# Mutating an antibody Fv against bacterial transaldolase

Target, bacterial transaldolase: MPSPELDRLWGRGHNITAILTLDQVGAVAQAVRNGPASVVSVFAGRIADTGLDPVPIMSEALDILATAPLAELLWASPREVLNIYQADAIGCHIITATNDIIRKLSLSGKDLADYSLETVQMFYDDADRAGYKL

Starting Fv, with heavy (HC) and light (LC) chains each numbered sequentially: VH: EVQLVQSGAEVKKPGESLKISCQAFGYISTDHFIEWIRQMPGQGLEWIGLILPYYSLPNYNENFKGQATLSADKSSSTAYLQWSSLKASDTAMYFCARRSDDLYLGKALDYWGQGTMVTVSS VL: DVVMTQTPLSLPVTPGEPASISCTSGQSFLNEYGINPFHWYLQKPGQSPKLLIYKVSDRFSGVPDRFSGSGSGTDFTLKISRVEAEDVGVYFCSQKVNGRRTFGQGTKLEIK

Predicted complex (target, then binder):
């Protein structure tokens, strides 16, 4: 059932944010179904911060929002490059990427053995910066 | 035991409307999408659409928008398919099916109703 | 929108011999990141379809181990290692993407 609070918010059509639960997604879908184009932001990163896997939840959110054909799902609060691949794989419409995540895109596909060696070299350099002769 | 029981076979004339029921037993019906599929005689499966019963929120195959209407009655655990202005080409077996609520089962249709044969002839 | 193509459409088999059915999706959505929305259904004569294989390769409850599924990208295969008379029916591949479900045309398996 849509809540009165959600009904008030939809008067503007739009960006619906701070969604964390599938019950909230369902209420939003009902509220915006016949309204203008809307972006529904689910805080997948905050879901992950609670120890829950956001991927199945975001995939279910897509199925629910498909019942509101002018609504699009936004993956909010991504924490890592992997989240971009996860969002793409489930067909999520939009993902918000921070500047830090965008900079890390250069690591996509990086050989893990090479990356492991570079990481060890970084620890060695950090110890040298702290004043220890290596 | 999970079971979907559909209403009985119907014979219709072109221009008439149709309402098929699908009643759920043995599980919490508001937790699962109900999907509707039709099969014309001797042919394959066509997805009509789905409904999430708790919110009564349908989604339709674009080929059937304007013809099919999906609804649900939470109190009776029953989903409905309505079809307006039937044509002879709408002669088919109509199935309801339950989508798994286990988010890790890939959204499979794990249980199907027995089907409702609808014959549209003049 | 997504077209799923099954090959062959008719598959006559001698009991005890293996069978293989291919399904090609017009758009890949096999994902390694959590959700695999590709499934196989069997519709035996006079019956409703029943779930056979889900998530490409996982057998549904009660499905004999002679059935196996595989595939990746756009290409998927259902194999029956040793066909039995009870395996007769129409096999459908299926994919669910963005709240929409599609089916292949079906492969009719019959005994020679």
């Amino acid at each position: 059932m849509p809540s009165p609070e959600l009904d008030r918010l939809w008067g503007r059509g739009h960006n619906i944010t701070a969604i964390l639960t599938l019950d909230q997604v369902g209420a939003v879908a009902q509220a915006v179904r016949n309204g203008p184009a809307s972006v529904v932001s689910v805080f997948a990163g905050r879901i992950a911060d609670t120890g829950l896997d956001p991927v199945p939840i975001m995939s279910e959110a897509l199925d629910i929002l498909a019942t509101a054909p002018l609504a699009e799902l936004l993956w909010a609060s991504p924490r890592e490059v992997l989240n971009i691949y996860q969002a793409d794989a489930i067909g999520c419409h939009i993902i918000t990427a921070t500047n830090d995540i965008i900079r890390k895109l250069s690591l996509s596909g990086k050989d893990l053995a090479d990356y492991s060696l570079e990481t060890v070299q970084m620890f060695y350099d950090d110890a040298d910066r702290a004043g220890y002769k290596l | 035991e999970v079971q979907l029981v559909q209403s009985g076979a119907e014979v219709k004339k072109p221009g008439e409307s149709l309402k098929i029921s699908c009643q759920a037993f043995g599980y919490i019906s508001t937790d699962h999408f109900i999907e509707w599929i039709r099969q014309m005689p001797g042919q394959g499966l066509e997805w009509i659409g789905l409904i999430l019963p708790y919110y009564s929120l349908p989604n339709y195959n674009e080929n059937f928008k304007g013809q099919a209407t999906l609804s649900a009655d939470k109190s009776s655990s029953t989903a409905y398919l309505q079809w307006s202005s039937l044509k002879a080409s709408d002669t088919a077996m109509y199935f309801c099916a339950r989508r798994s609520d286990d988010l890790y089962l890939g959204k499979a249709l794990d249980y199907w109703g027995q089907g409702t044969m609808v014959t549209v002839s003049s | 929108d997504v077209v799923m193509t099954q090959t062959p459409l008719s598959l006559p088999v001698t009991p005890g011999e293996p069978a293989s059915i291919s399904c090609t999706s017009g758009q890949s959505f096999l994902n390694e990141y959590g959700i695999n929305p590709f499934h196989w259904y069997l519709q035996k004569p006079g019956q409703s379809p029943k779930l056979l294989i889900y998530k490409v390769s996982d057998r549904f409850s009660g499905v004999p181990d002679r059935f196996s599924g595989s595939g990746s990208g756009t290409d998927f295969t259902l194999k029956i290692s040793r066909v039995e008379a009870e395996d007769v029916g129409v096999y459908f591949c299926s994919q669910k993407v963005n709240g929409r479900r599609t089916f292949g045309q079906g492969t009719k398996l019959e005994i020679k």

All structures and binding effects here are computed predictions, not measurements.

## Variant 1

What happens to binding when the antibody carries the mutation LC asparagine 31 to tyrosine?

Prediction: Binding probably deteriorates. LC Asn31, in CDR-L1, has no stable contact with the target, and the mutant cannot be placed reliably. The ring may be too bulky here, though no contact shows this. The starting design remains the template.

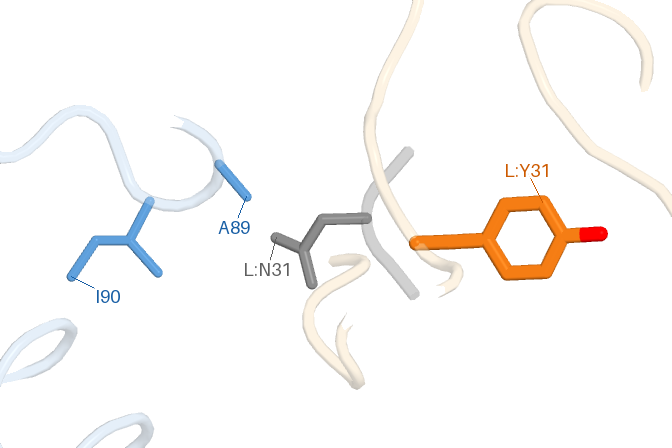
LC asparagine 31 to tyrosine, with the old side chain gray, the new one orange, and target Ala89 and Ile90 blue. Dashes in these pictures mark polar contacts in a single prediction; the discussion ignores those that don't recur across predictions.

## Variant 2

How does HC leucine 57 to arginine change binding?

Prediction: It erodes binding. HC Leu57, in CDR-H2, rests against target Gln30 and Thr67. With arginine, the complex is uncertain. A long, charged side chain probably fits poorly between these helical residues, and the template keeps leucine.

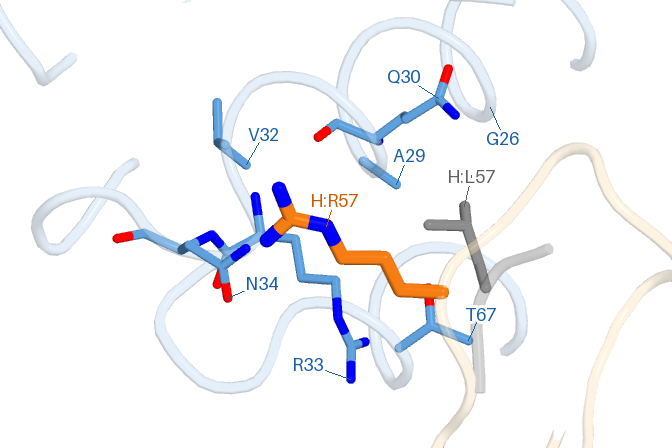
HC leucine 57 to arginine, overlaid on the template's pose, near target Gln30, Arg33 and Thr67.

## Variant 3

Is binding stronger or weaker with HC tyrosine 104 to aspartate?

Prediction: Weaker. HC Tyr104, in CDR-H3, lies against target Pro56, and no dependable pose emerges with aspartate. Aromatic rings pair well with proline, whereas aspartate offers little surface and may be repelled by nearby target Asp53. Tyrosine stays.

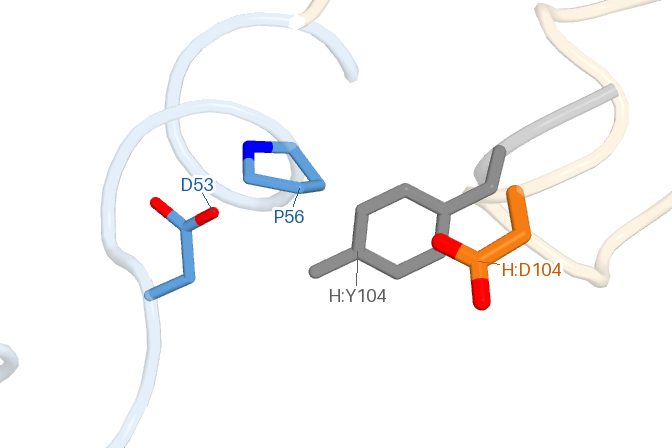
HC tyrosine 104 to aspartate, beside target Asp53 and Pro56.

## Variant 4

What becomes of binding with LC proline 37 to arginine?

Prediction: Binding probably deteriorates sharply. LC Pro37 makes no lasting target contact, and the mutant's placement is unresolved, so contacts do not explain the loss. Proline may help shape CDR-L1, and it stays in the template.

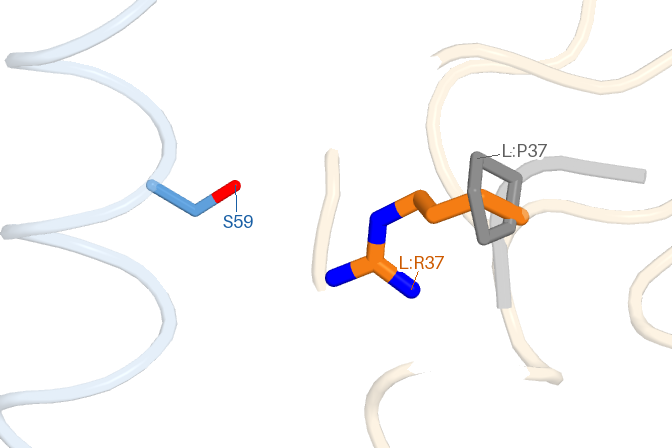
LC proline 37 to arginine, shown with target Ser59.

## Variant 5

Briefly, how does HC leucine 52 to serine affect binding?

Prediction: It erodes binding severely. HC Leu52, in CDR-H2, makes a hydrophobic contact with target Ile64. The serine variant has no convincing pose and is dropped. A small, polar side chain probably cannot cover the isoleucine.

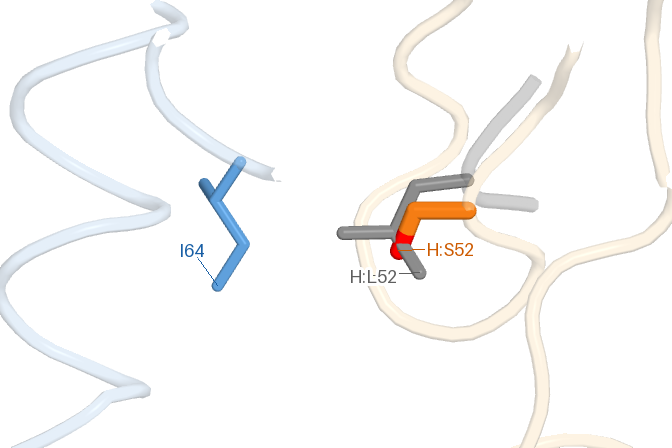
HC leucine 52 to serine, next to target Ile64.

## Variant 6

Which word fits binding after HC tyrosine 55 to phenylalanine: stronger or weaker?

Prediction: Weaker, by a wide margin. HC Tyr55, in CDR-H2, hydrogen-bonds to the backbone of target Asp23 and leans on Gly26. The mutant's pose is uncertain, but phenylalanine lacks only the hydroxyl, which suggests that the hydrogen bond is an important anchor. The template is unchanged.

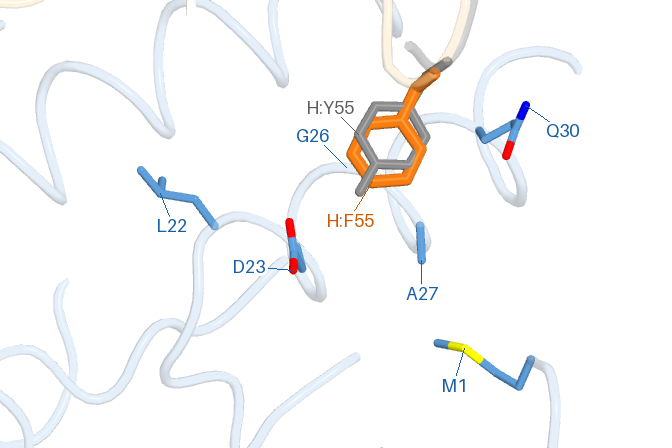
HC tyrosine 55 to phenylalanine, among target Asp23, Gly26, Ala27 and Gln30.

## Variant 7

What happens to binding with HC tyrosine 104 to glutamate?

Prediction: Binding probably deteriorates greatly. The ring that meets target Pro56 is removed again, and the complex cannot be modelled with confidence. Both acidic replacements are rejected, pointing to lost ring packing, repulsion from target Asp53, or both.

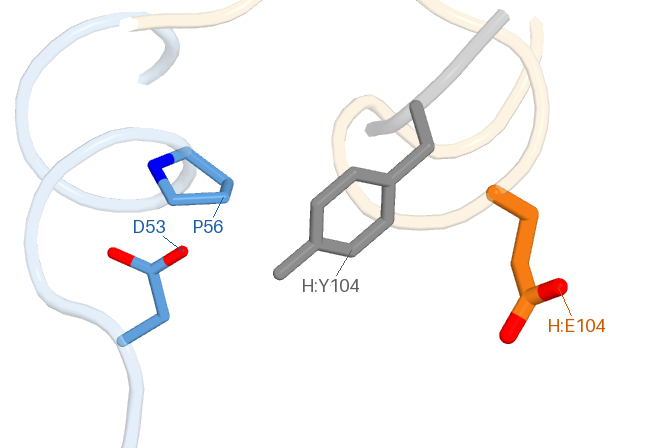
HC tyrosine 104 to glutamate, beside target Asp53 and Pro56.

## Variant 8

How do HC leucine 57 to valine and LC asparagine 98 to leucine together change binding?

Prediction: They erode binding. HC Leu57 contacts target Gln30 and Thr67, while LC Asn98, in CDR-L3, only grazes target Asp63, Ala66 and Gly91. Valine may be too short, but with two mutations and no trustworthy pose, neither can be blamed alone. Both are discarded.

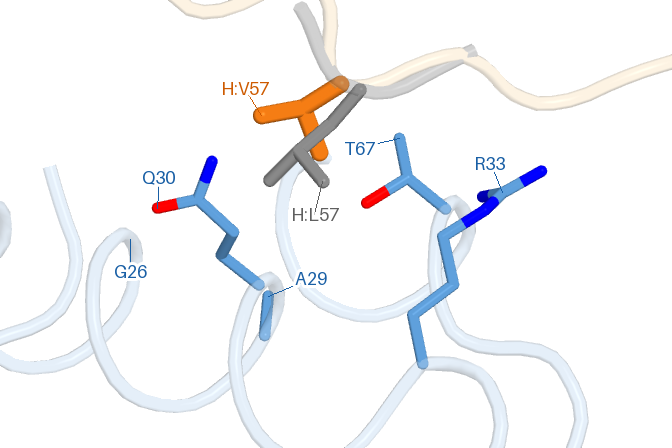
HC leucine 57 to valine, overlaid on the template's pose, near target Gln30 and Thr67.

## Variant 9

Does LC asparagine 31 to isoleucine make binding stronger or weaker?

Prediction: Much stronger. Neither side chain holds a steady contact with the target, although elsewhere HC Tyr104 gains packing against target Asp53. The contacts do not readily explain so large a gain, which may come indirectly from how the loops settle. This variant becomes the template.

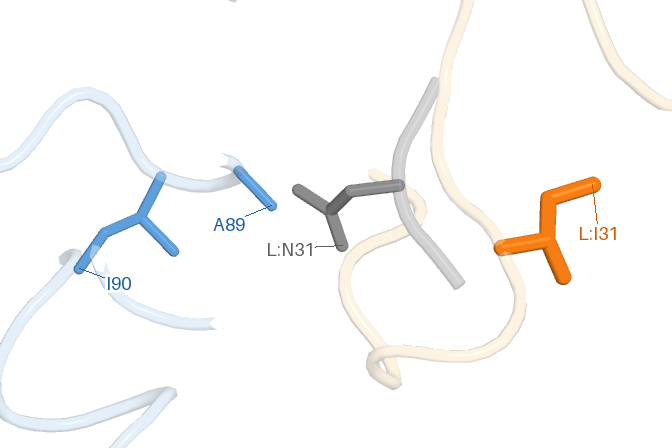
LC asparagine 31 to isoleucine, shown with target Ala89 and Ile90.

## Variant 10

What happens to binding when the template carries LC glycine 99 to isoleucine?

Prediction: Binding probably improves. In the template, LC Gly99 of CDR-L3 only brushes target Asp63, whereas isoleucine sits against both Asp63 and Ala66. HC Asn59 gains a hydrogen bond to the backbone of target Ala66, and LC Lys96 gains a salt bridge to target Asp63, although HC Lys107 stops packing against that aspartate. The added side chain appears to fill space beside the helix, and it joins the template.

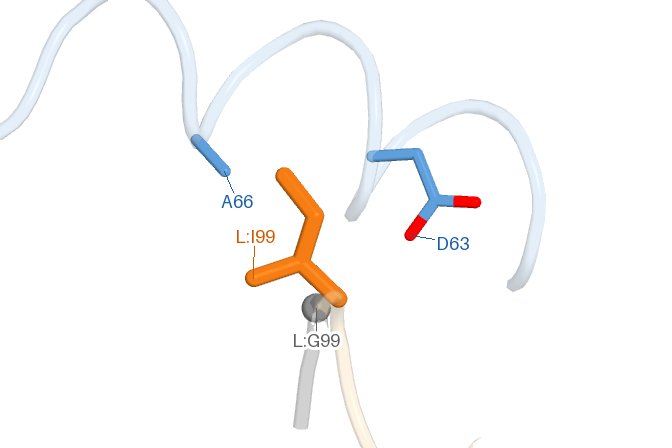
LC glycine 99 to isoleucine, beside target Asp63 and Ala66.

## Variant 11

In short, how do LC phenylalanine 29 to leucine and LC isoleucine 31 to asparagine change binding?

Prediction: They boost binding. LC position 29 has no persistent target contact before or after, but the restored LC Asn31 now touches target Ala89. HC Tyr55 gains packing and hydrogen bonds with target Asp23, reaching both its backbone and side chain, while HC Asn59 loses packing against target Ala66. Leucine may reshape CDR-L1 so that asparagine now suits it, but neither mutation is tested alone on this template. Both are carried forward.

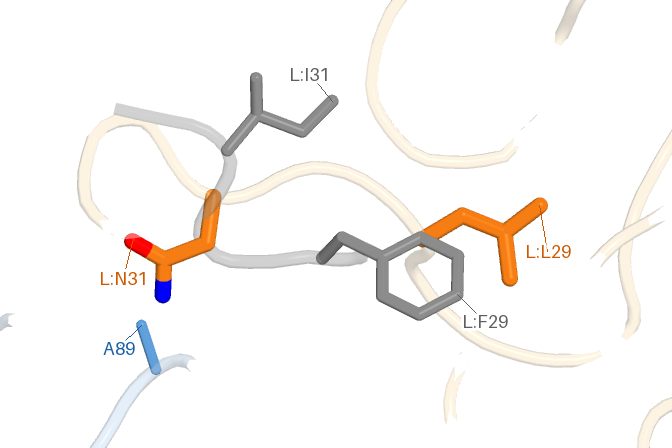
LC phenylalanine 29 to leucine and LC isoleucine 31 to asparagine, shown with target Ala89.

## Variant 12

Stronger or weaker: how is binding with HC phenylalanine 33 to tyrosine?

Prediction: Far weaker. HC Phe33, in CDR-H1, spans target Glu60, Asp63 and Ile64. Tyrosine still touches Glu60 and hydrogen-bonds to it, but loses the other two. HC Tyr55 also loses its packing and side-chain hydrogen bond with target Asp23, and new CDR-L1 contacts with target Val55, Pro56 and Ala89 do not compensate. Accommodating the hydroxyl probably draws the ring off its hydrophobic seat. Phenylalanine stays.

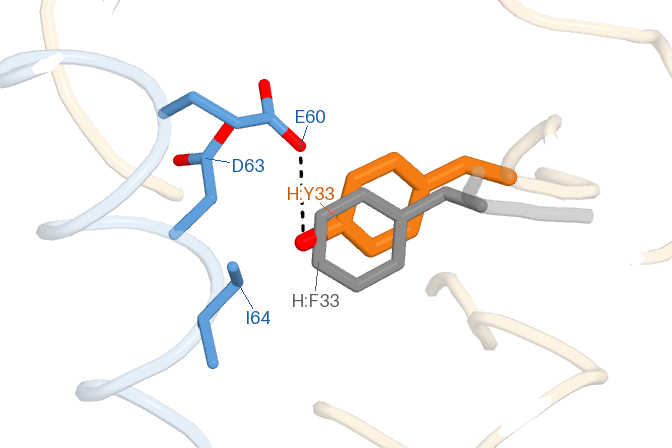
HC phenylalanine 33 to tyrosine, near target Glu60, Asp63 and Ile64.

## Variant 13

What becomes of binding with HC lysine 107 to arginine?

Prediction: Binding probably deteriorates. Arginine preserves this CDR-H3 residue's salt bridge to target Asp63 and hydrogen bond to the Ser59 backbone, but loses its packing and side-chain hydrogen bond with Ser59. Packing also disappears between LC Ile35 and that serine, and between HC Tyr55 and target Asp23. Lysine's slimmer tip seems to fit better, and it is retained.

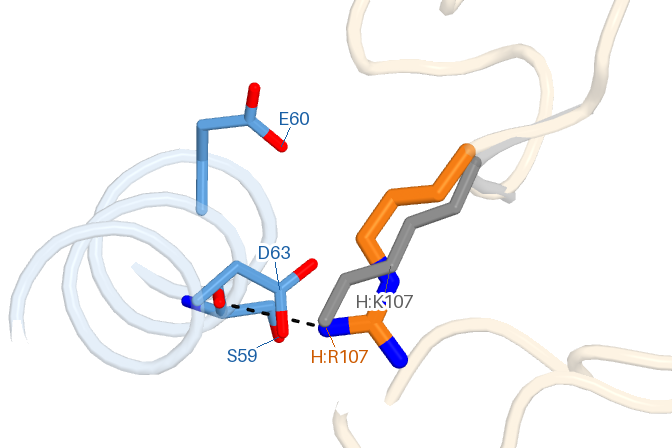
HC lysine 107 to arginine, near target Ser59, Glu60 and Asp63.

## Variant 14

How is binding changed by HC tyrosine 104 to serine plus LC isoleucine 99 to glycine?

Prediction: It is heavily eroded. Serine gives up the ring's contacts with target Asp53 and Pro56, and glycine only skims target Asp63 and Ala66. Other contacts rearrange, with HC Phe33 leaving target Glu60 and LC Ile35 reaching target Pro56. Both mutations remove packing surface, so both plausibly contribute. Neither is kept.

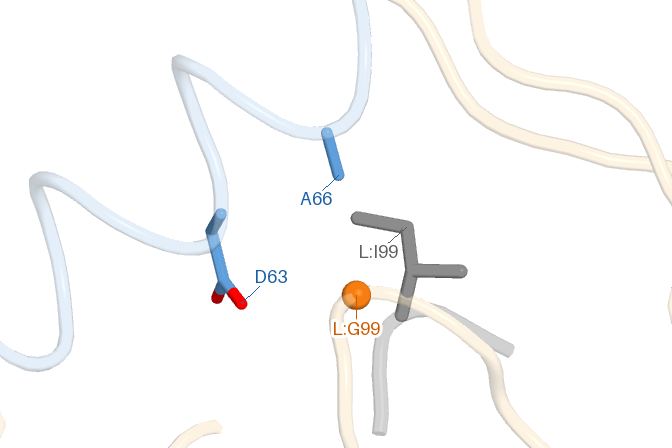
LC isoleucine 99 to glycine, beside target Asp63 and Ala66.

## Variant 15

Is binding stronger or weaker with HC leucine 57 to alanine and LC isoleucine 35 to threonine?

Prediction: Weaker. In this template HC Leu57 reaches target Gly26, Ala29, Gln30 and Thr67, and alanine retains only Thr67. LC Ile35, in CDR-L1, presses against target Ser59, which threonine hardly reaches. HC Tyr55 also trades its hold on target Asp23 for a hydrogen bond to the Ala27 backbone. Reduced packing at either site could be responsible, and the template stands.

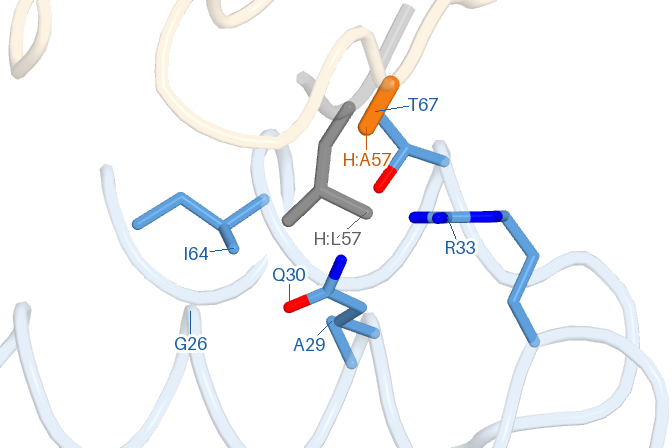
HC leucine 57 to alanine, among target Gly26, Ala29, Gln30 and Thr67.

## Variant 16

What happens to binding with HC asparagine 59 to glutamate and HC arginine 99 to tryptophan?

Prediction: Binding probably deteriorates steeply. HC Asn59, in CDR-H2, hydrogen-bonds to the backbone of target Ala66, while HC Arg99, in CDR-H3, forms salt bridges with target Glu60 and Asp63. The variant has no reliable pose and is set aside. Removing a positive charge and adding a negative one likely suits this acidic surface poorly, though the two effects cannot be separated.

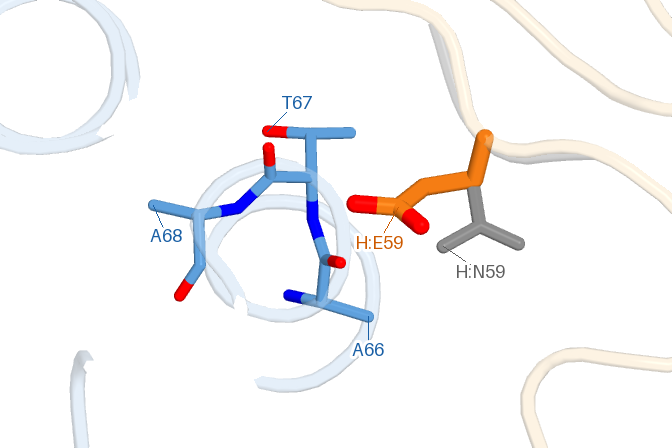
HC asparagine 59 to glutamate, overlaid on the template's pose, near target Ala66, Thr67 and Ala68.

## Which design comes out best?

Variant 11 does, with far better predicted binding than the start and a confidently modelled interface. Its net mutations are LC phenylalanine 29 to leucine and LC glycine 99 to isoleucine.

Final design: VH: EVQLVQSGAEVKKPGESLKISCQAFGYISTDHFIEWIRQMPGQGLEWIGLILPYYSLPNYNENFKGQATLSADKSSSTAYLQWSSLKASDTAMYFCARRSDDLYLGKALDYWGQGTMVTVSS VL: DVVMTQTPLSLPVTPGEPASISCTSGQSLLNEYGINPFHWYLQKPGQSPKLLIYKVSDRFSGVPDRFSGSGSGTDFTLKISRVEAEDVGVYFCSQKVNIRRTFGQGTKLEIK

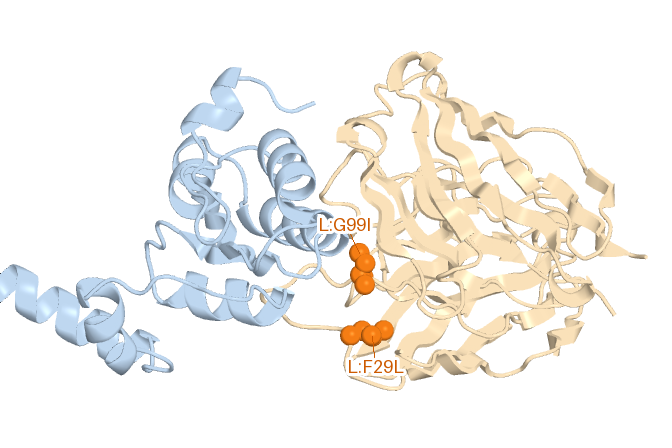
The final complex, with the target pale blue, the binder pale orange, and side chains that differ from the start as orange spheres.

## What does this target want from a binder?

The predictions favor positive charge facing target Glu60 and Asp63, supplied by HC Arg99, HC Lys107 and LC Lys96. At HC 107 they prefer lysine to arginine, apparently for its fit with target Ser59.

Around these charges, they favor substantial hydrophobic side chains: HC Phe33 and Leu52 over target Ile64, HC Leu57 between target Gln30 and Thr67, and LC Ile99 against target Asp63 and Ala66. Tyrosine is preferred at HC 55, for hydrogen bonding to target Asp23, and at HC 104, for covering target Pro56. LC Tyr33 contacts target Leu82, Tyr85 and Gln86 but is untested.

The predictions disfavor shrinking the packing residues, placing acids at HC 104, and putting arginine at HC 57 or LC 37. Even one hydroxyl matters, since adding it at HC 33 or removing it at HC 55 carries a large predicted cost. CDR-L1 also deserves care, because residues there can shift predicted binding greatly in either direction without steadily touching the target.